The target is a DUF6036 domain-containing protein from Oceanicoccus sp. KOV_DT_Chl: MSDMELYTSTPMGAAVIKMFSKLNEAAELLYPEAERGSVRAYIFGGAAVHIYTKARGSHDVDAEIQGADKLRPQDLVVDYEDEDGDPQLLVWDSTYNPTLGPLHEDYIDDAIRLTQDESDILWVYIVSADDLAISKLGRFAEHDRNDIRALAKKGRISSSSLEERAEEAFGYYVGNVDSARGSLELALKDIEKYEDE

The starting design is an 89-residue minibinder: GEYARKYEYEGYEVEAVLYGDHFKITIYDDDDEILEIESNLPDMNFVVETPEADDDNPDIIFDNLEKIVKQIIYRQDRYERRFRRRRRR

The predicted pose of the binder on its target:
């Protein structure tokens, strides 16, 4: 994979960063004795797809928070204007949990830190592009498949790395592995289309 | 109808509720709510098998939800072992 740009300066990317800055402020009030980086957030979903690709926006943030149990991210709302000047609203998805899709056991090893201030209690990460694609293989609706295509078109994933990591992730998936493996086969075919240069 | 189950797993208390086609799972650590998942069975059919398979017996749905809970707790404990010593209970 190349060292391609992460889109955190687009209107939506900046809104995501602002949401987590507000969440860090809440964490400093609730956990004043906590060590730097003791609370970690891992971004999945459409917000992560945007940050990797700019292919689409999202109305909500799908993220996992580790190291804190009193934060209320559902109370956070960020307004922004998109690139067309239209008003948009970014909210937290309180129904999201990454265990409800396939997920590699070691996804935190490959996650990329988005926040630069090491003095913050909350450090914010985006999951790797492979792990993001894997997370979409459980449901694999039209939007999920299009997200994987967007990652491939942007050169963020390869068919060989995804296949290997997805098969490892399936060992810990509580849903229908045969269905997820079928989704993987379709996704790999889509990805190979962009590898045919 | 509404159905509920409560149980303990690995020192966590778990509350699972089914109401209509919706479910809610709440996990507690020493009386503190640490996680809540709420969704509906049709949207989660790729994880929670078959809302149409046995509407007369919610135990199948609760068994599937319990698998989800156990995996959530496994991942929580794995994270704590990797990055922090286990918090006092």
């Amino acid at each position: 994979m190349s060292d391609m740009e992460l889109y955190t300066s687009t209107p939506m990317g900046a809104a995501v960063i602002k949401m987590f800055s507000k969440l860090n402020e809440a964490a400093e009030l609730l956990y004043p004795e906590a060590e730097r980086g003791s609370v970690r957030a891992y971004i999945f979903g459409g917000a992560a797809v945007h940050i990797y690709t700019k292919a689409r926006g999202s109305h909500d943030v799908d993220a996992e928070i580790q190291g804190a149990d009193k934060l209320r991210p559902q109370d956070l709302v960020v307004d922004y204007e998109d690139e067309d000047g239209d008003p948009q609203l970014l909210v937290w998805d309180s129904t999201y949990n990454p265990t409800l899709g396939p997920l590699h056991e070691d996804y935190i090893d490959d996650a990329i830190r988005l926040t630069q201030d090491e003095s913050d209690i909350l450090w914010v990460y985006i999951v790797s592009a492979d792990d993001l694609a894997i997370s979409k293989l459980g449901r694999f609706a039209e939007h999920d498949r299009n997200d994987i295509r967007a990652l491939a078109k942007k050169g963020r994933i390869s068919s060989s790395s995804l296949e290997e990591r997805a098969e490892e992730a399936f060992g810990y998936y509580v849903g229908n592995v045969d269905s997820a493996r079928g989704s993987l086969e379709l996704a790999l075919k889509d990805i190979e289309k962009y590898e045919d240069e | 109808g509404e159905y509920a189950r409560k149980y303990e797993y690995e020192g966590y208390e778990v509350e699972a509720v089914l109401y209509g086609d919706h479910f809610k799972i709440t996990i507690y650590d020493d009386d503190d709510e640490i996680l809540e998942i709420e969704s509906n069975l049709p949207d989660m059919n790729f994880v929670v098998e078959t809302p149409e398979a046995d509407d007369d017996n919610p135990d199948i749905i609760f068994d599937n939800l319990e698998k989800i809970v156990k995996q959530i707790i496994y991942r929580q404990d794995r994270y704590e072992r990797r990055f922090r010593r286990r918090r006092r209970r």

The site combines a hydrophobic patch around target L100 and L103 with an acidic stretch at E105, D106 and D109. The binder's first helix runs across both. Its fourth strand lies by target D69 and N97, and a loop reaches target G138 and R139. All structures and binding outcomes here are predictions, with no experiment behind them. Each trial mutates the incumbent, the best design so far.

What does E38D/R82Y do? On the binder's strand, E38 grazes target T95. On its helix, R82 forms salt bridges with target D106 and D109 and rests against I108.

Result: Predicted binding is sharply reduced, and the model cannot place the binder reliably. Tyrosine gives up a positive charge beside an acidic surface, but this pair cannot show which mutation is responsible.

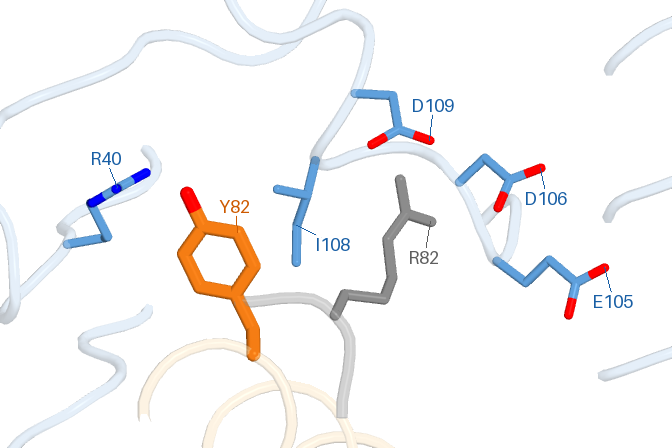
R82Y near target R40, E105, D106, I108 and D109, with the old side chain gray, the new one orange and target residues blue. Each close-up shows one of several predicted models, with close polar atoms joined by dashes; the description keeps to bonds found in a majority of the models.

What about E38D alone, which shortens the side chain beside target T95 and keeps its charge?

Result: The design is far less likely to bind, by the model, and again has no dependable pose. E38D could account for the previous loss, leaving the effect of R82Y unknown. The faint contact with the target does not explain this sensitivity.

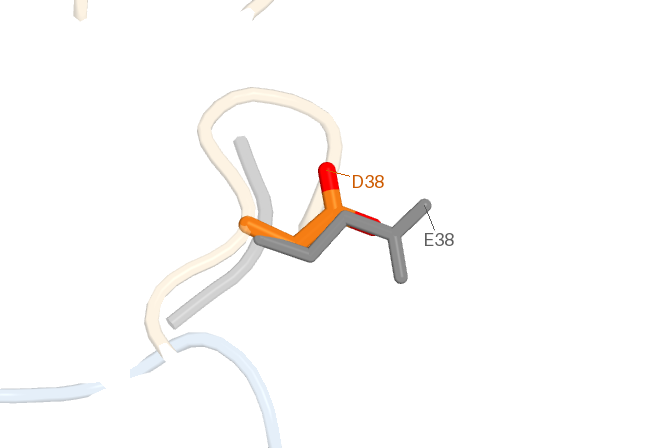
E38D laid onto the earlier pose, with no target residue close enough to draw.

How does M44P/Y74R fare? Binder loop residue M44 lies against target L100, while Y74 on the helix packs and hydrogen-bonds with target E105.

Result: The pair is expected to hurt badly, and no convincing complex emerges. Proline may distort the loop, or arginine may be a poor substitute for the ring despite its suitable charge.

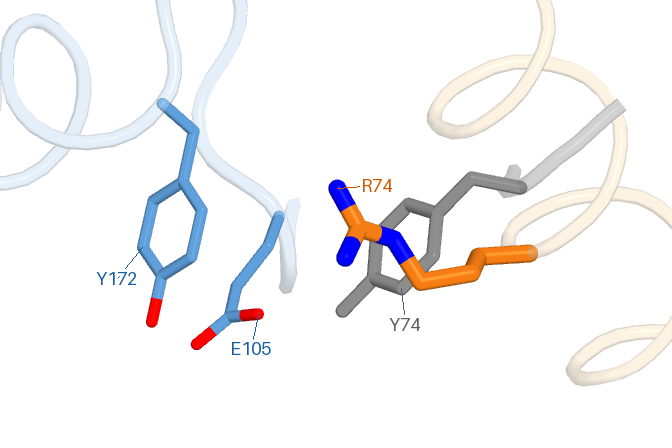
Y74R with target E105 and Y172.

What happens with I34E, at a strand position where isoleucine leans on target D69?

Result: Predicted binding falls steeply, and the binder's placement becomes uncertain. A likely reason is repulsion between the new glutamate and the target's aspartate, which already has binder D32 nearby.

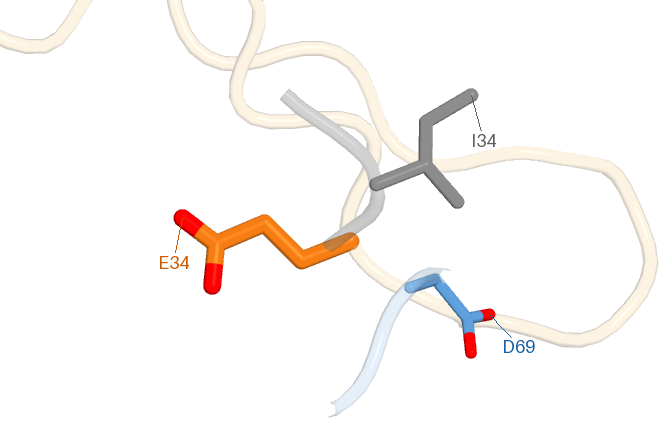
I34E laid onto the earlier pose, beside target D69.

What does F46N change? This loop phenylalanine sits against target G138 and R139.

Result: Binding becomes much less likely in the model, which settles on no pose. Small, polar asparagine probably cannot replace the ring's packing, whether against the target or within the binder's own loop.

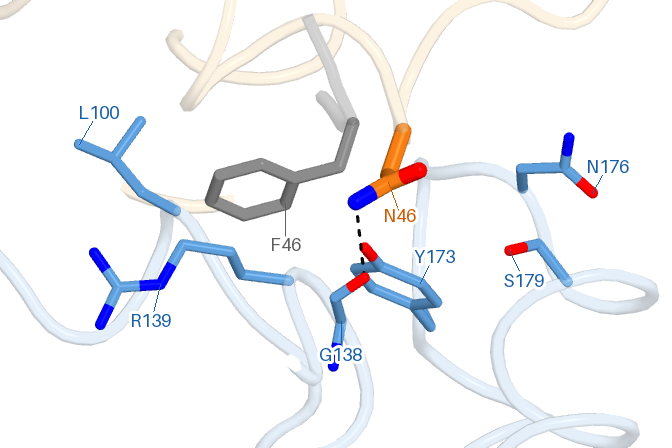
F46N among target L100, G138, R139, Y173, N176 and S179.

Where does M44Y/R78K lead? Binder M44 touches target L100, and R78 on the helix forms salt bridges with target E105 and D106.

Result: Predicted binding is reduced. Both new residues keep those contacts and add hydrogen bonds to the target backbone, Y44 at T95 and K78 at E105. Binder F23 gains target L100, while binder Q71 loses its packing against target T99. These contacts offer no clear explanation for the decline.

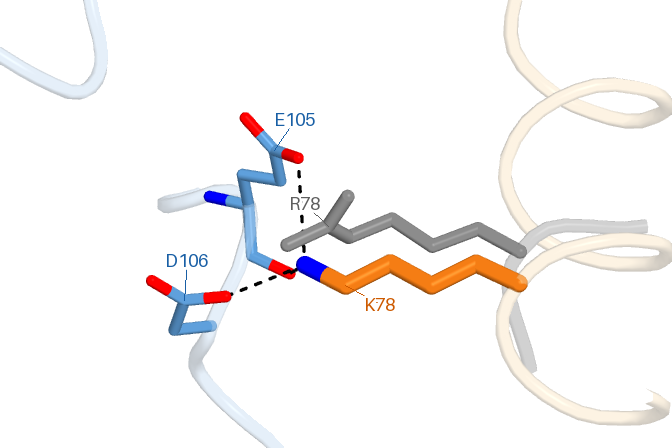
R78K facing target E105 and D106.

What is the effect of E33F/L35T on the strand? Binder E33 only brushes target D69, as L35 does target N97.

Result: The design is less likely to bind, by the model. F33 stays marginal and T35 has no lasting contact, although binder I37 gains target L100 and binder Y79 hydrogen-bonds to the backbone of target G67. The cost may lie within the binder, since the contacts do not reveal it.

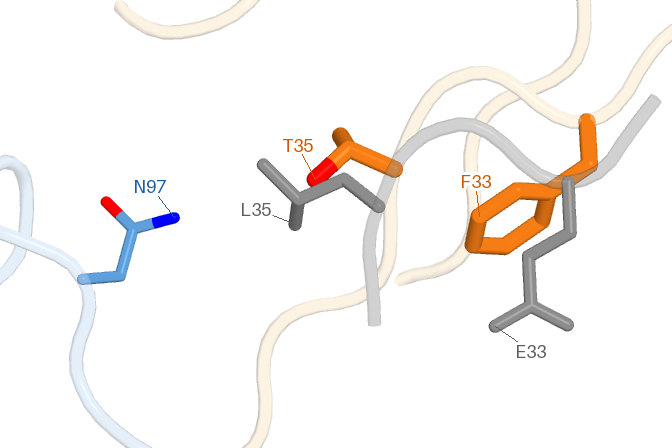
E33F and L35T near target N97.

How does R75W play out? On the helix, R75 hydrogen-bonds to target T99 and lies along L103.

Result: Predicted binding is greatly reduced, with no trustworthy pose. A rigid, bulky tryptophan may not fit where a flexible arginine supplies both packing and a polar tip.

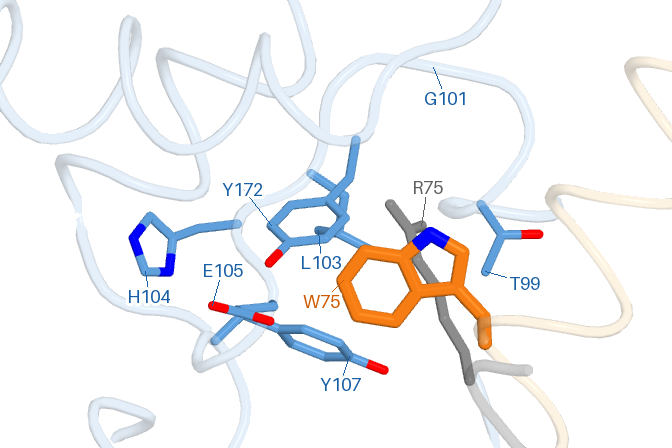
R75W amid target residues including T99, L103, E105 and Y172.

What comes of F46N/F83V? Binder F46 contacts target G138 and R139, and F83 on the helix covers target I108.

Result: This is expected to hurt severely, and the model finds no reliable arrangement. F46N does that alone, so the trial says little about valine at position 83.

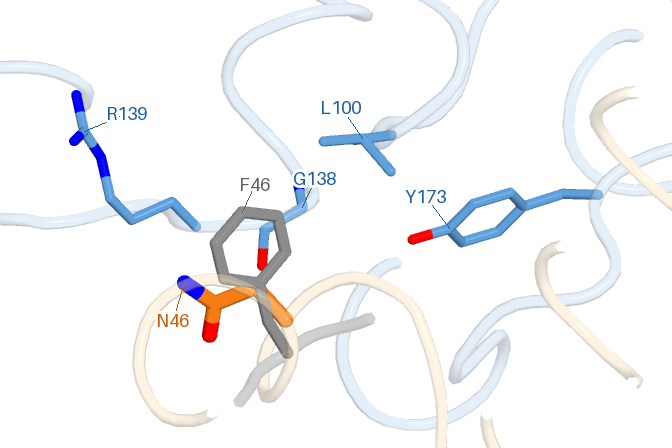
F46N beside target L100, G138, R139 and Y173.

What does R82K do, at the helix position where arginine reaches target D106, I108 and D109?

Result: Predicted binding is essentially unchanged, and the starting design remains the incumbent. Lysine keeps only the salt bridge to target D109. Elsewhere, binder E38 gains packing against target T95, and binder Q71 loses its hydrogen bond to target Y172. A positive charge near D109 may be enough here.

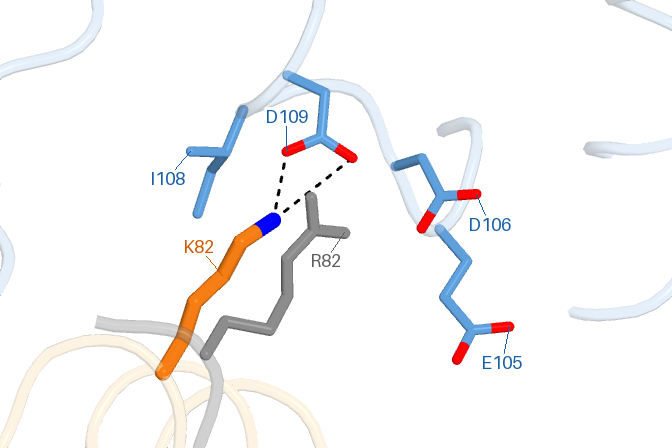
R82K with target E105, D106, I108 and D109.

How does I34V/R87K compare? Binder I34 rests on target D69, and R87 in the tail skims target G67.

Result: Predicted binding is improved, and this becomes the incumbent. V34 still packs against target D69, while K87 makes no persistent contact. Unlike glutamate, valine preserves that packing without adding charge, but the contacts do not explain the gain or assign it to either mutation.

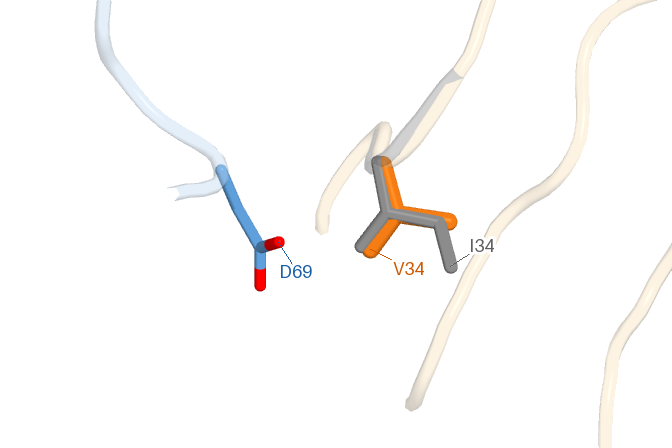
I34V next to target D69.

What follows from R85K/R88P on this new incumbent? Binder R85, late in the helix, lightly touches target G67, and R88 in the tail grazes target Y31.

Result: The design is more likely to bind, by the model, and both mutations carry forward. P88 nestles against target Y31, G67 and A68, while K85 just reaches target S38. The pose shifts: binder E33 forms a salt bridge with target R72, and binder E36 and I37 meet target T95 and L100, respectively. Binder F46 leaves target G138 and R139, and binder V47 leaves target V174. Proline's compact ring may anchor the tail, though it is not tested alone.

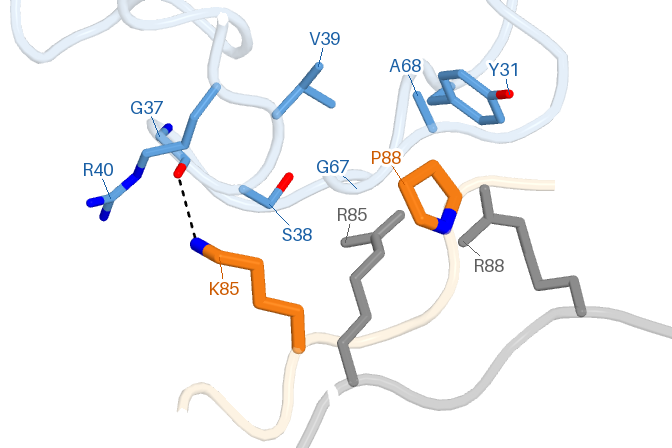
R88P and R85K, with the old binder laid onto the new pose, near target residues including Y31, S38, G67 and A68.

What about R78L/K85E? Binder R78 pairs with target E105 and D106 and hydrogen-bonds to the E105 backbone, while K85 sits at the edge of target S38.

Result: Predicted binding drops sharply. Neither new residue holds a target contact, the pose moves, and binder P88 loses target Y31. Removing a positive charge from the acidic stretch is a plausible cause, although K85E may contribute.

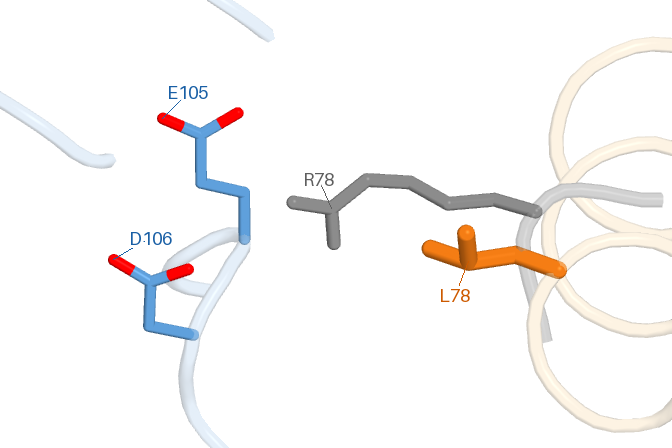
R78L opposite target E105 and D106.

How does the helix respond to N64M/R75M? Binder N64 brushes target V174, and R75 has its hydrogen bond to target T99 and its packing against L103.

Result: The pair is expected to hurt. M64 remains peripheral, and M75 packs against target L103 and E105 without the hydrogen bond. The binder's loop gains contacts with target Y173 and G175, but its N45 loses a backbone hydrogen bond to target N176. Flexible methionine may fit better than tryptophan while still lacking arginine's polar tip.

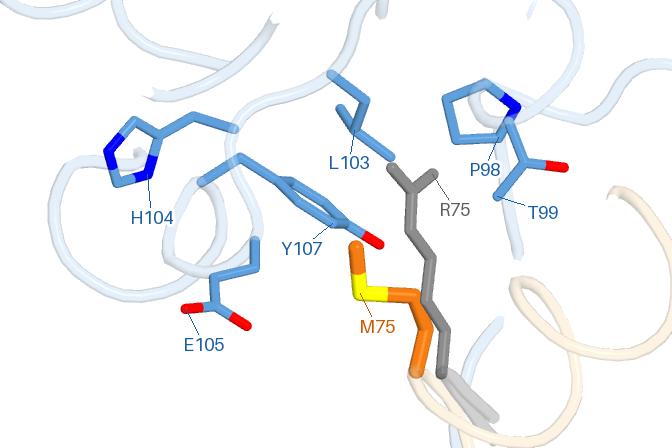
R75M among target residues including T99, L103 and E105.

What does L35Y/F46S do? In the incumbent, binder L35 only skims target R72 and N97, and F46 only skims target N176.

Result: Binding is far less likely, by the model, and no pose is dependable. Every trial that puts a small polar residue at position 46 has now fared badly, even when the ring has little target contact. It may support the loop's shape, though L35Y clouds the inference here.

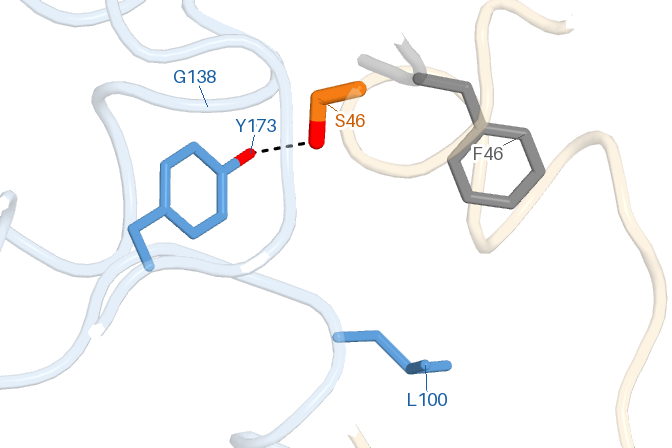
F46S near target L100, G138 and Y173.

What happens with D43P/R78E? Binder loop residue D43 forms a salt bridge with target R139, and R78 does so with target E105 and D106.

Result: Predicted binding is heavily reduced. Neither replacement keeps a steady contact. Binder M44 also loses target L100, although binder F46 picks up target V174 and G175. The lost charge pairs probably matter, and glutamate at position 78 would be repelled by the acidic stretch.

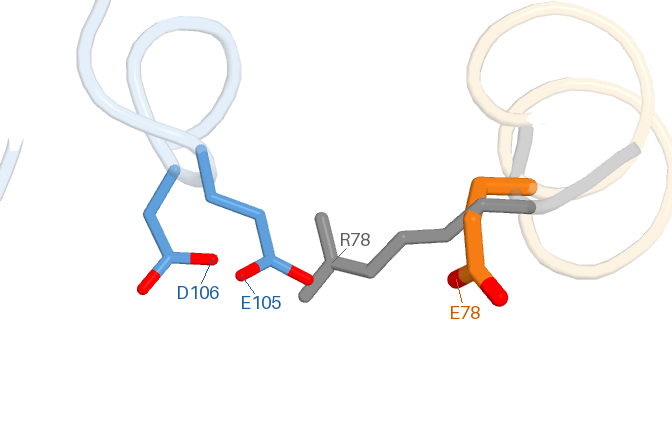
R78E with target E105 and D106.

What does Q76R do, at a helix position where glutamine has no stable contact with the target?

Result: Predicted binding is improved, giving a new incumbent. R76 forms a salt bridge with target D69, and binder D29 no longer sits close to that like charge. Binder V47 gains target G175 and binder Q71 hydrogen-bonds to the backbone of target Y172, while binder N45 loses a hydrogen bond to target G138. This mutation stands alone, and giving D69 a positive partner is the likely reason it helps.

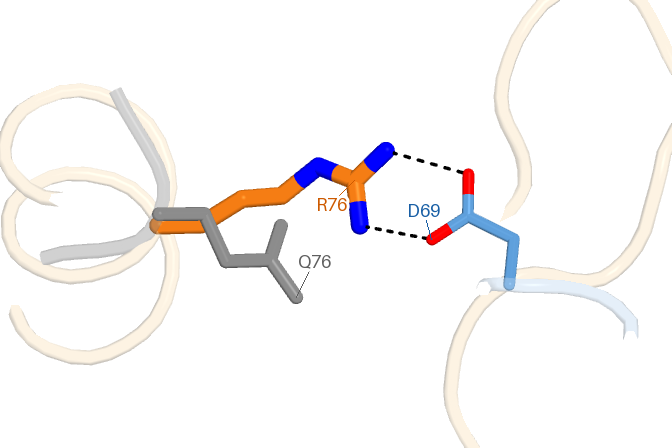
Q76R beside target D69.

The best design overall carries I34V/Q76R/R85K/R87K/R88P. Its interface is confidently modelled, and its predicted binding is greatly improved over the start: GEYARKYEYEGYEVEAVLYGDHFKITIYDDDDEVLEIESNLPDMNFVVETPEADDDNPDIIFDNLEKIVKQIIYRRDRYERRFRKRKPR

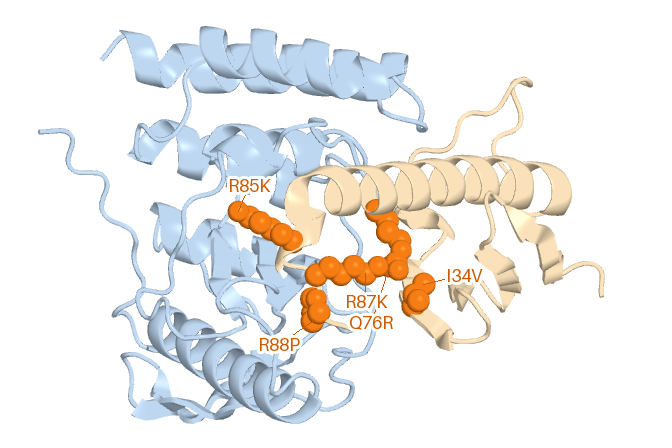
The final complex, with the target pale blue, the binder pale orange and side chains that differ from the start as orange spheres.

Against this target, the predictions favor a helix that offers positive charges to acidic residues: binder R76 to target D69, R78 to target E105 and D106, and arginine or lysine at 82 to target D109. Alongside these, they favor the long, hydrogen-bonding R75 at target T99, and the best design keeps Y74 against target E105.

Nonpolar side chains supply much of the remaining modelled interface. Binder F23, I37, M44 and I68 surround target L100, V34 meets target D69, and P88 sits by target Y31. The predictions also favor keeping binder E38 and F46, which matter more than their contacts suggest. They argue against an acid at binder position 34, a bulky ring at 75 and a small polar residue at 46, and, on the evidence of paired mutations, against losing the positive charge at 78 or putting proline at 43 or 44.